Mutating a minibinder against an aminopeptidase P family domain

The target was an aminopeptidase P family N-terminal domain-containing protein from Hyphomicrobiales, possibly just one domain of it.

Target sequence: MPPDIVLLNKDRLHARMAELRLDAVIATTPENVTYMSGFWALPQWIRRGPQAYVMWPAPGKGEAEIVTSTATLDLVADQQVWVERVRRYGAFHVDGHPDDAKDPVSQRLLELQEALNHDDALSALVAGLTDAGLSRARIGIDEIGFMPGQFEALRERLPGASLIPAAGLFRYVRAVKTPEEITRLARVARSVSTNVRQPER

Starting binder: MDDDEDGVLIQRIAVGRLTLRAYQLPDGSYRINLTRRLPDEGAFRRYRWWVSSEDDAEWFLEVHPPYERRRAAQ

A model of the two together, with the target as the first chain:
């Protein structure tokens, strides 16, 4: 199905954030980045880097953002993610070719590459939280997706924020499947059944 | 469309509709040209990346072909 179907249990997420008094959450693991945004960041999944992240403010506290390497902006443009805002970072510079700007994927990439390129992932995260007015906020994080030392470095760069380990929050939210998740599972099961045909030409 | 005049081609990878060409530029940095053949009308999608480090260039070439293989399989 096109990614315009949101698989995230948003109501459960927002309710749990309110219970824990969280102003935002940050997904750092590949499974939670994909769950929160629809973005399948293959390099993160297969090599654990470069990292991609999702910053998700509580209702009324800003818009969600994907943070990803400039080297994978084409992957974001190629997928139908439900988080529209993207921050990019890293050593790569990218340029779409003008002759290819007409199709929607190329148009999206041209749009994404206009964003400021941050030096590194932590700089992008700090900028995103600061721009959203969350630099002193309570932020839940599934922190094991960070490279060693990065979680503490983030704390040092945001000394007024409360950065709270919250892997349990993501497990709790994911434990109840959305109707869209159930529909996708049922479609896969039906497709497998109908593809088993004895007579073939 | 690509500015190949300034660089030496050091690697070419083709997977499905994706072609990657990596060039080493005179200053020692790298340009990677990504061309994807689109299904319709024989159209192409072309992007270019630049990076100074060989390790980053090699990483880029390692991760895009697996993505294209999964993409092509739908």
């Amino acid at each position: 199905m096109p990614p315009d179907i949101v698989l995230l249990n948003k109501d459960r997420l927002h309710a749990r954030m309110a219970e824990l008094r969280l102003d935002a959450v940050i997904a750092t693991t590949p499974e939670n980045v994909t769950y929160m945004s629809g973005f399948w960041a293959l390099p993160q999944w297969i090599r654990r880097g470069p990292q991609a992240y999702v910053m998700w403010p509580a209702p009324g506290k800003g818009e969600a953002e994907i943070v990803t390497s400039t080297a994978t902006l084409d992957l974001v443009a190629d997928q139908q993610v439900w988080v529209e805002r993207v921050r990019r970072y890293g050593a790569f510079h990218v340029d779409g070719h003008p002759d290819d700007a007409k199709d929607p994927v190329s148009q999206r990439l041209l749009e994404l590459q206009e964003a400021l390129n941050h030096d590194d992932a932590l700089s992008a995260l700090v900028a995103g939280l600061t721009d959203a007015g969350l630099s002193r906020a309570r932020i839940g994080i599934d922190e094991i997706g960070f490279m060693p030392g990065q979680f503490e470095a983030l704390r040092e760069r945001l000394p007024g924020a409360s950065l709270i380990p919250a892997a349990g929050l993501f497990r709790y939210v994911r434990a109840v499947k959305t109707p869209e998740e159930i529909t996708r599972l049922a479609r896969v099961a039906r497709s497998v059944s109908t593809n088993v045909r004895q007579p073939e030409r | 469309m690509d500015d190949d005049e300034d660089g030496v081609l050091i690697q070419r990878i083709a997977v499905g509709r994706l072609t990657l060409r990596a060039y080493q530029l005179p200053d020692g940095s790298y340009r990677i040209n990504l061309t994807r053949r689109l299904p319709d009308e024989g159209a192409f999608r072309r992007y270019r990346w630049w990076v100074s480090s060989e390790d980053d260039a090699e990483w880029f070439l390692e991760v895009h072909p697996p993505y294209e293989r999964r993409r092509a399989a739908q």

All structures and outcomes here were predicted by computer, and none was measured.

1. The first round combined M1S, W50S, D56Y and R70W. The binder's Met1 had rested on the target's His97, and Trp50, in the binder's fourth strand, had lain over His93 and Asp95, pairing backbones with His93. From the binder's helix, Asp56 had met the target's Phe92 and Arg70 its Trp40. The calculation strongly disfavored the set. It found no reliable binding mode, so no single mutation could be blamed.

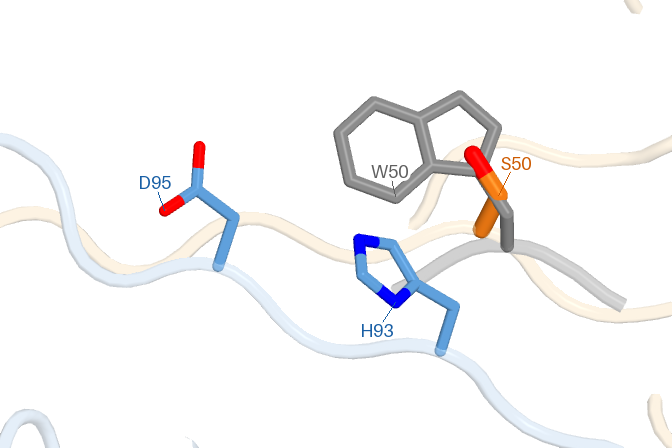
W50S near the target's His93 and Asp95, overlaid on the earlier pose, with the old side chain gray, the new one orange and target residues blue. Here and below, any dashes link polar atoms that lie close in one sampled model; the text counts only contacts that most of the models share.

2. W50F, alone, put a smaller ring over the target's His93 and Asp95. Predicted affinity hardly moved, and the starting design remained the reference. Phe50 kept the backbone pairing and packing with His93 but let go of Asp95, while the binder's Trp49 lost its hydrogen bond to the target's Thr70 backbone. The indole's extra reach seemed dispensable.

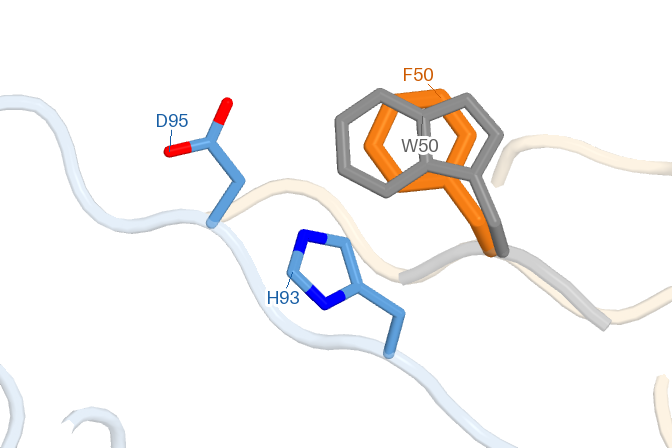
W50F beside the target's His93 and Asp95.

3. Next came W49I, D56W, W59I and E62A. Trp49 had contacted the target's Thr70, Asp74, Phe92 and Val94, and Trp59, on the helix, its Pro43, Gly49, Pro50, Ala71 and Phe92. Asp56 had also leaned on Phe92, whereas Glu62 had no regular partner. The variant ranked far worse and could not be placed with confidence. Losing both broad rings around Phe92 was a plausible cause, though not an isolated one.

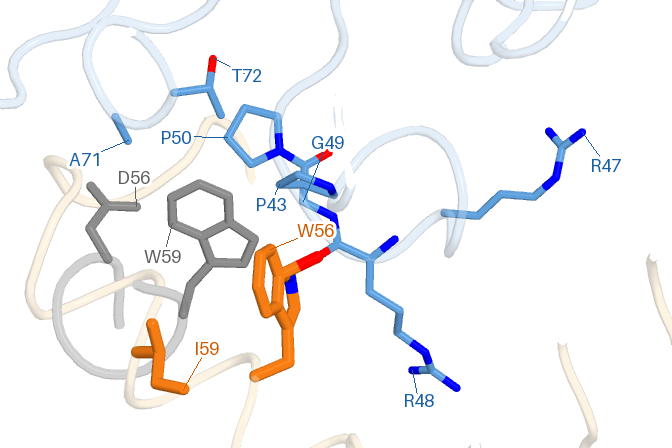
W59I and D56W, with target residues including Pro43, Gly49, Pro50 and Ala71.

4. E62I made that unpartnered helix position hydrophobic. It was predicted to be tolerated, without benefit, and was not kept. Ile62 lay against the target's Arg48, which also formed salt bridges with the binder's Asp55 and Glu58. The binder's Trp49 reached Ala71, but its Tyr67 lost Leu42 and Gln79, so gains and losses may have cancelled.

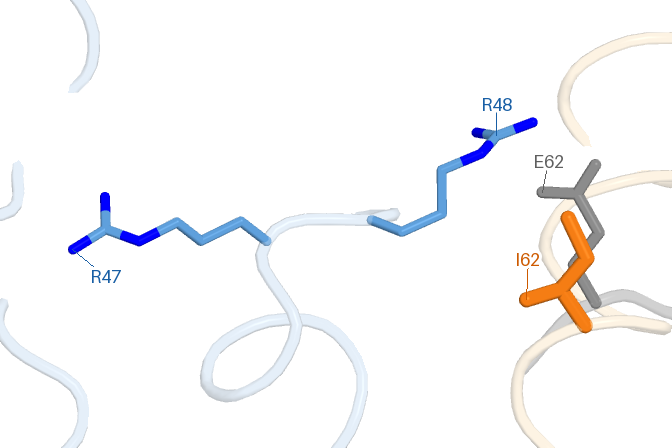
E62I next to the target's Arg47 and Arg48.

5. R48F replaced the binder's own Arg48, a strand residue that held the target's Asp95 through both backbone hydrogen bonding and a salt bridge. The ranking was essentially unchanged, and the reference stood. Phe48 preserved the backbone pairing, and neighboring Trp49 picked up the target's Ala71. The salt bridge apparently added little.

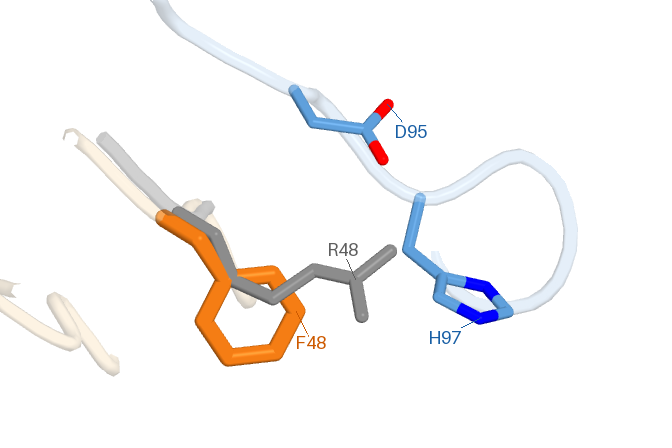
R48F with the target's Asp95 and His97.

6. This round joined F44K, R48W, E62T and Y67F. The binder's Phe44 had grazed the target's Asp100, its Arg48 had paired with Asp95, and Glu62 had been free. Tyr67, on the helix, had nestled against the target's Trp40, Leu42, Leu75 and Asp78, hydrogen bonding to Asp78 and Gln79. Predicted affinity fell sharply. Trp48 kept the backbone pairing and Lys44 and Thr62 made only glancing contacts, while Phe67 merely brushed Asp78, against which the binder's Arg71 no longer packed. The missing hydroxyl may have loosened this end of the helix, though the other mutations could have contributed.

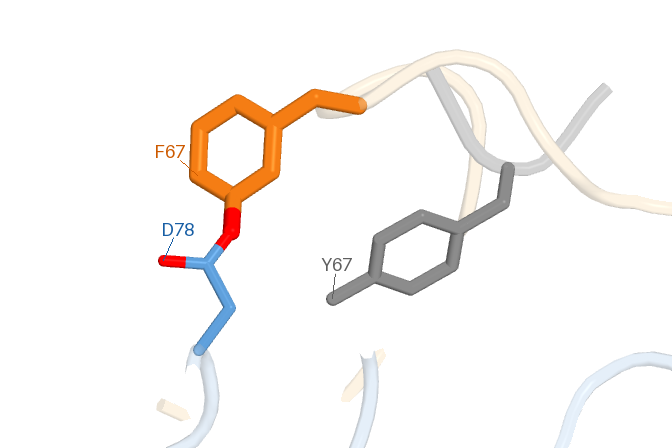
Y67F near the target's Asp78, with the old binder overlaid on the new pose.

7. R70I changed the helix residue lying on the target's Trp40. The calculation favored it, and it became the reference. Ile70 kept Trp40 and added Leu42. A branched aliphatic side chain probably suited this nonpolar patch better than a flexible, charged one.

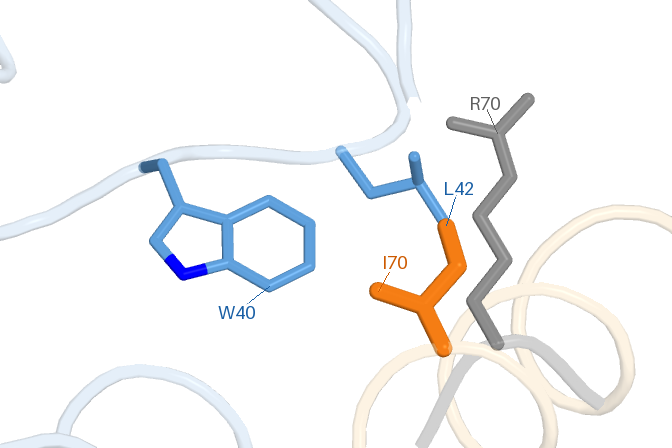
R70I against the target's Trp40 and Leu42.

8. L34I, V51L, F60L and Y67R were tried together. Leu34, in the third strand, had skimmed the target's Asp74. Val51 had touched its Ala91 and Phe92, Phe60 its Ala71 and Phe92, and Tyr67 the pocket of Trp40, Leu42, Leu75 and Asp78. The combination was predicted to be very damaging, with no dependable pose. Disturbing both hydrophobic patches at once may have been too much.

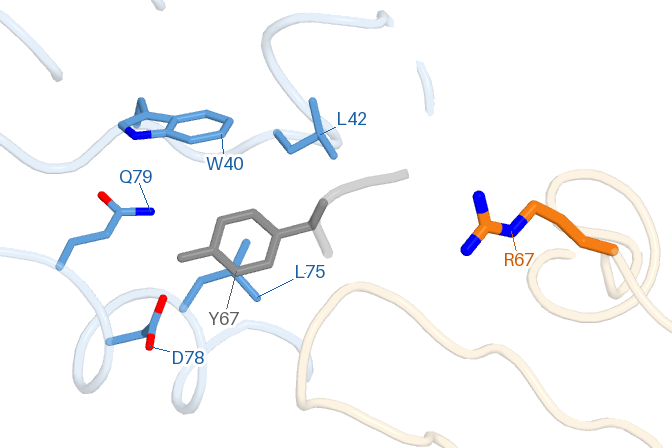
Y67R overlaid on the earlier pose, among the target's Trp40, Leu42, Leu75, Asp78 and Gln79.

9. D56Q lengthened and neutralized the helix residue beside the target's Phe92. This variant ranked far below the reference. Gln56 still touched Phe92, but the binder's Trp49, Val51 and Phe60 lost their contacts with the target's Thr70, Ala91 and Ala71, respectively. The longer side chain may have unsettled the cluster, although these changes did not fully explain so large a drop.

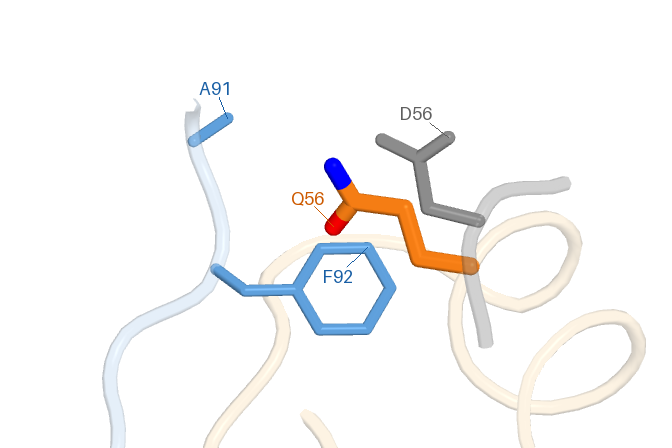
D56Q beside the target's Ala91 and Phe92.

10. The mutations here were M1F, V15E, W49F and H64R. In the reference, neither Met1 nor Val15 held a lasting contact. Trp49 had sat among the target's Thr70, Asp74, Phe92 and Val94, and His64, on the helix, had hydrogen bonded to Asp74. Predicted affinity rose, and all four joined R70I in the new reference. Phe1 lay along the target's Asp95 to Pro98, and Phe49 traded the Thr70 bond for packing on Ala71. Arg64 formed a salt bridge with Asp74 and bonded to the Ala71 backbone, Arg71 gained a bond to the target's Asp78 backbone, and Glu15 stayed clear. Added packing and charge pairing could both have helped, but their shares could not be separated.

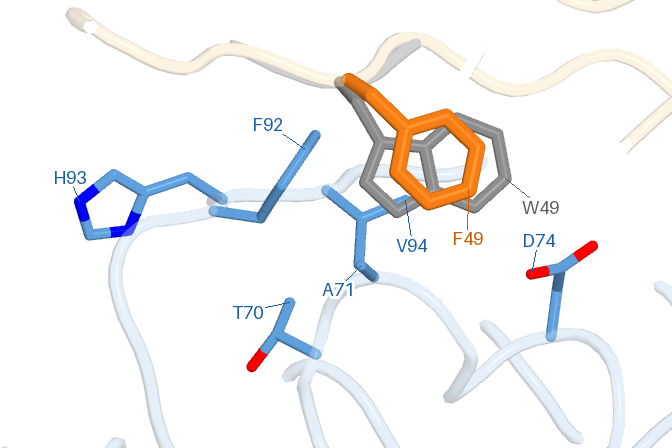
W49F amid the target's Thr70, Ala71, Asp74, Phe92 and Val94.

11. R46Q altered a strand residue that had packed and paired backbones with the target's His97 and held Asp100 by a hydrogen bond and a salt bridge. The mutation was expected to hurt binding and was dropped. Gln46 only skimmed that loop, and despite small gains elsewhere, the binder's Ile70 lost the target's Leu42. The long, positive side chain had probably anchored the strand to this acidic loop.

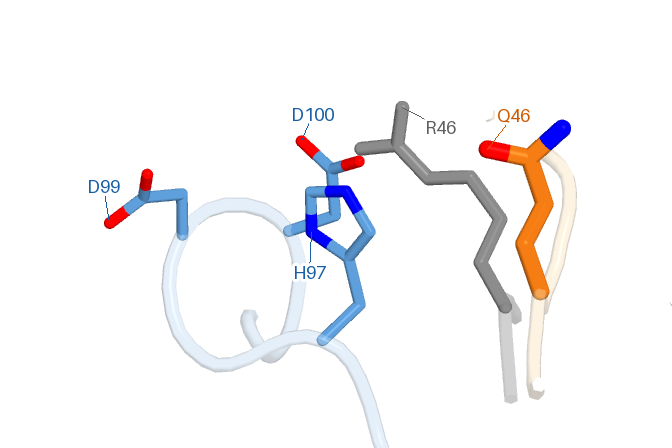
R46Q near the target's His97, Asp99 and Asp100.

12. R45L, F49S, F60L and Y67Q followed. Arg45, in the fourth strand, had formed salt bridges with the target's Asp78 and Asp103 and touched Val105. Phe49 and Phe60 had shared its Ala71 and Phe92, and Tyr67 had filled the pocket by Leu75. The calculation heavily disfavored the variant and gave no trustworthy complex. Stripping out a charge and three rings likely left too little to hold it.

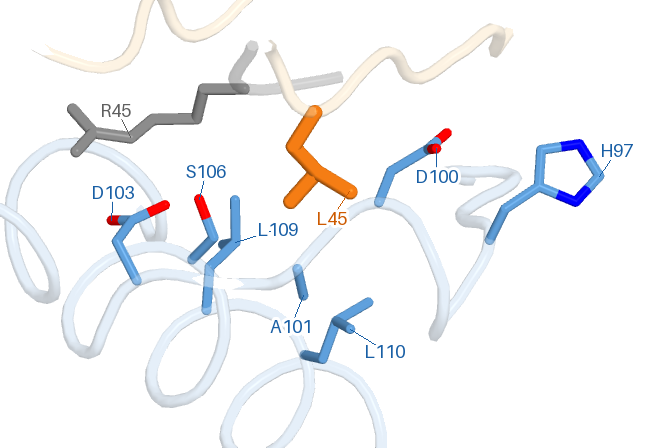
R45L with target residues including Asp100, Asp103, Ser106 and Leu109.

13. R46Y offered the target's His97 and Asp100 a ring in place of the arginine that gripped them. It ranked worse than the reference. Tyr46 packed on His97 but had neither the backbone pairing nor the bonds to Asp100, and the binder's Tyr67 lost its hydrogen bond to Asp78. As with glutamine, a neutral residue seemed unable to hold the loop.

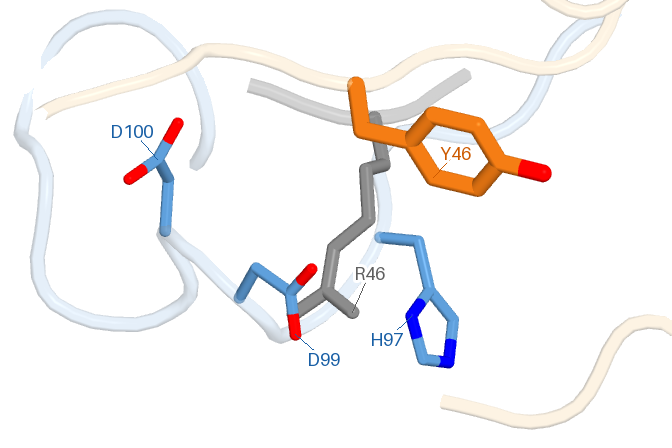
R46Y facing the target's His97, Asp99 and Asp100.

14. This round made R45E, F49Y, V51A and V63A. Arg45 had bridged the target's Asp78 and Asp103, Phe49 and Val51 had flanked its Phe92, and Val63 had lightly touched its Leu42, Pro43 and Arg48. Predicted affinity dropped steeply. Glu45 sat close to the like charge of Asp103. Tyr49 hydrogen bonded to Asp74 but lost Ala71, Ala51 lost Ala91, and Ala63 settled on Leu42. Repulsion and thinner packing were both reasonable suspects.

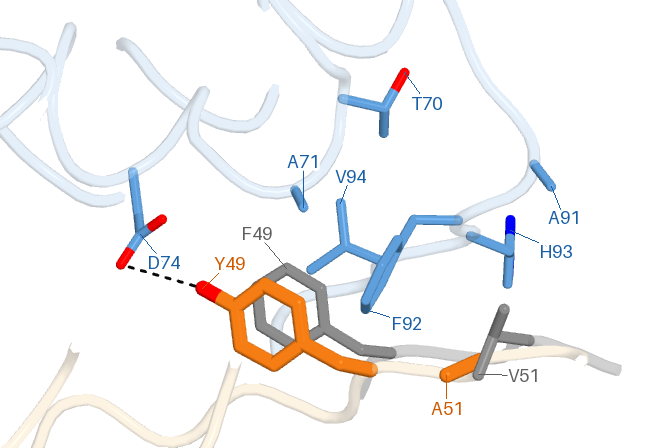
F49Y and V51A, with target residues including Ala71, Asp74, Ala91, Phe92 and Val94.

15. D40E, R46Y, W50F and Y67D were combined. The binder's Asp40, in a loop, had no stable contact, while Arg46 had held the target's His97 and Asp100, Trp50 its His93 and Asp95, and Tyr67 the Leu75 pocket. The set was predicted to be severely damaging. Glu40 remained free and Phe50 kept His93, but Tyr46 barely reached its loop, Asp67 disengaged, and the binder's Ile70 left Trp40. R46Y had already been disfavored alone, and an acid near the target's Asp78 probably deepened the loss.

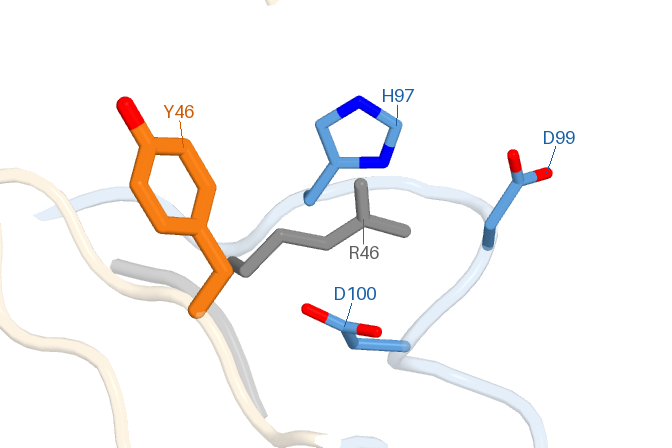
R46Y alongside the target's His97, Asp99 and Asp100.

16. Then came Y47Q, R48Y, D56E and Y67F. The strand residue Tyr47 had packed on the target's Asp74, Gly96 and Leu109. The binder's Arg48 had paired with Asp95, Asp56 had touched Phe92, and Tyr67 had bonded to Asp78 and Gln79. The ranking was much worse. Tyr48 kept the backbone pairing and Glu56 kept Phe92, but Gln47 lost Gly96, and Phe67 retained only Leu42 and Leu75. Lengthening residue 56 and removing the Tyr67 hydroxyl both echoed earlier setbacks, though neither was isolated here.

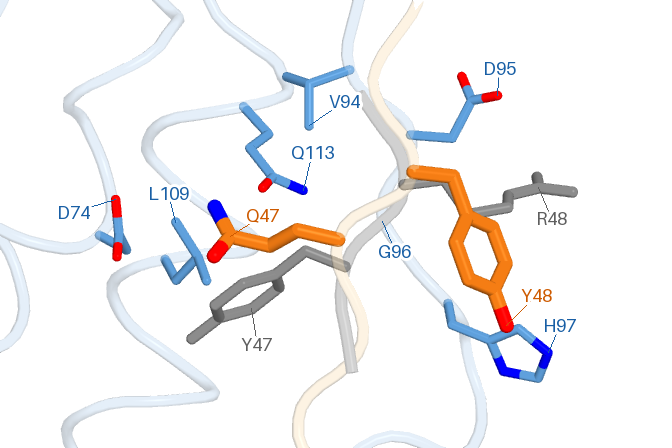
Y47Q and R48Y, with target residues including Asp74, Asp95, Gly96 and Leu109.

17. R48Y, F49L and W50S changed the stretch of strand lying along the target's Phe92 to Asp95, and R71N removed a helix arginine bonded to its Asp78. The calculation disfavored the variant. Tyr48 and Ser50 maintained their backbone pairing, and the binder's Arg31 found Asp95. However, Leu49 lost Asp74 and Val94, Asn71 had no partner, and Arg46 came away from His97. The surviving strand register may have limited the damage.

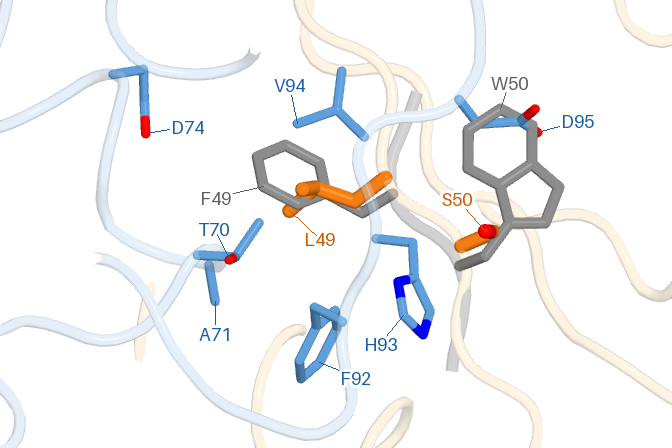
F49L and W50S, with target residues including Asp74, Phe92, His93, Val94 and Asp95.

The best design was the reference from round 10, carrying M1F, V15E, W49F, H64R and R70I. It ranked far better than the start, and its interface was predicted with confidence.

Final binder: FDDDEDGVLIQRIAEGRLTLRAYQLPDGSYRINLTRRLPDEGAFRRYRFWVSSEDDAEWFLEVRPPYERIRAAQ

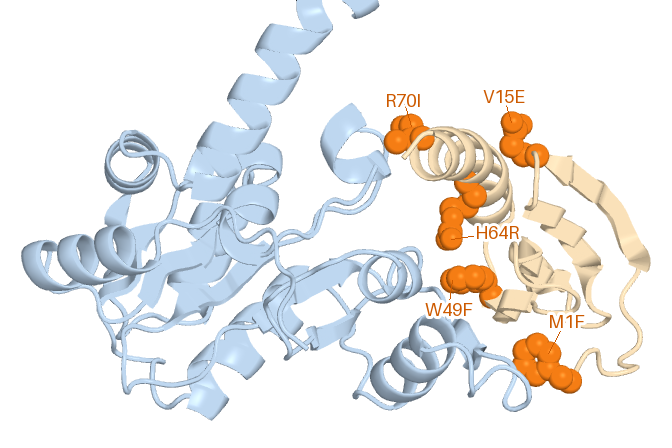
The final complex, with the target pale blue, the binder pale orange and the side chains that differ from the start as orange spheres.

The predictions favored a binder strand paired with the target's His93, Asp95 and His97, with a helix packed alongside. Binder positions 48 and 50 seemed to act mainly through their backbones, and each tolerated phenylalanine. Around the target's Phe92, the preferred arrangement was aromatic Phe49, Trp59 and Phe60 with Val51 and the short Asp56. Nearby, Tyr47 covered the target's Gly96 and Leu109, and Phe1 its Asp95 to Pro98. The target's Trp40, Leu42 and Leu75 patch suited an aliphatic residue at binder position 70 and a tyrosine at 67, whose hydroxyl could reach Asp78 and Gln79. Arginines at binder positions 45, 46, 64 and 71 matched the target's Asp103, Asp100, Asp74 and Asp78, with single mutations supporting this only at 46.

The calculations argued most directly against neutral residues at 46 and a longer side chain at 56. On the weaker evidence of combined mutations, they also disfavored acids at 45 or 67, losing the Tyr67 hydroxyl, and giving up the aromatic rings around the target's Phe92.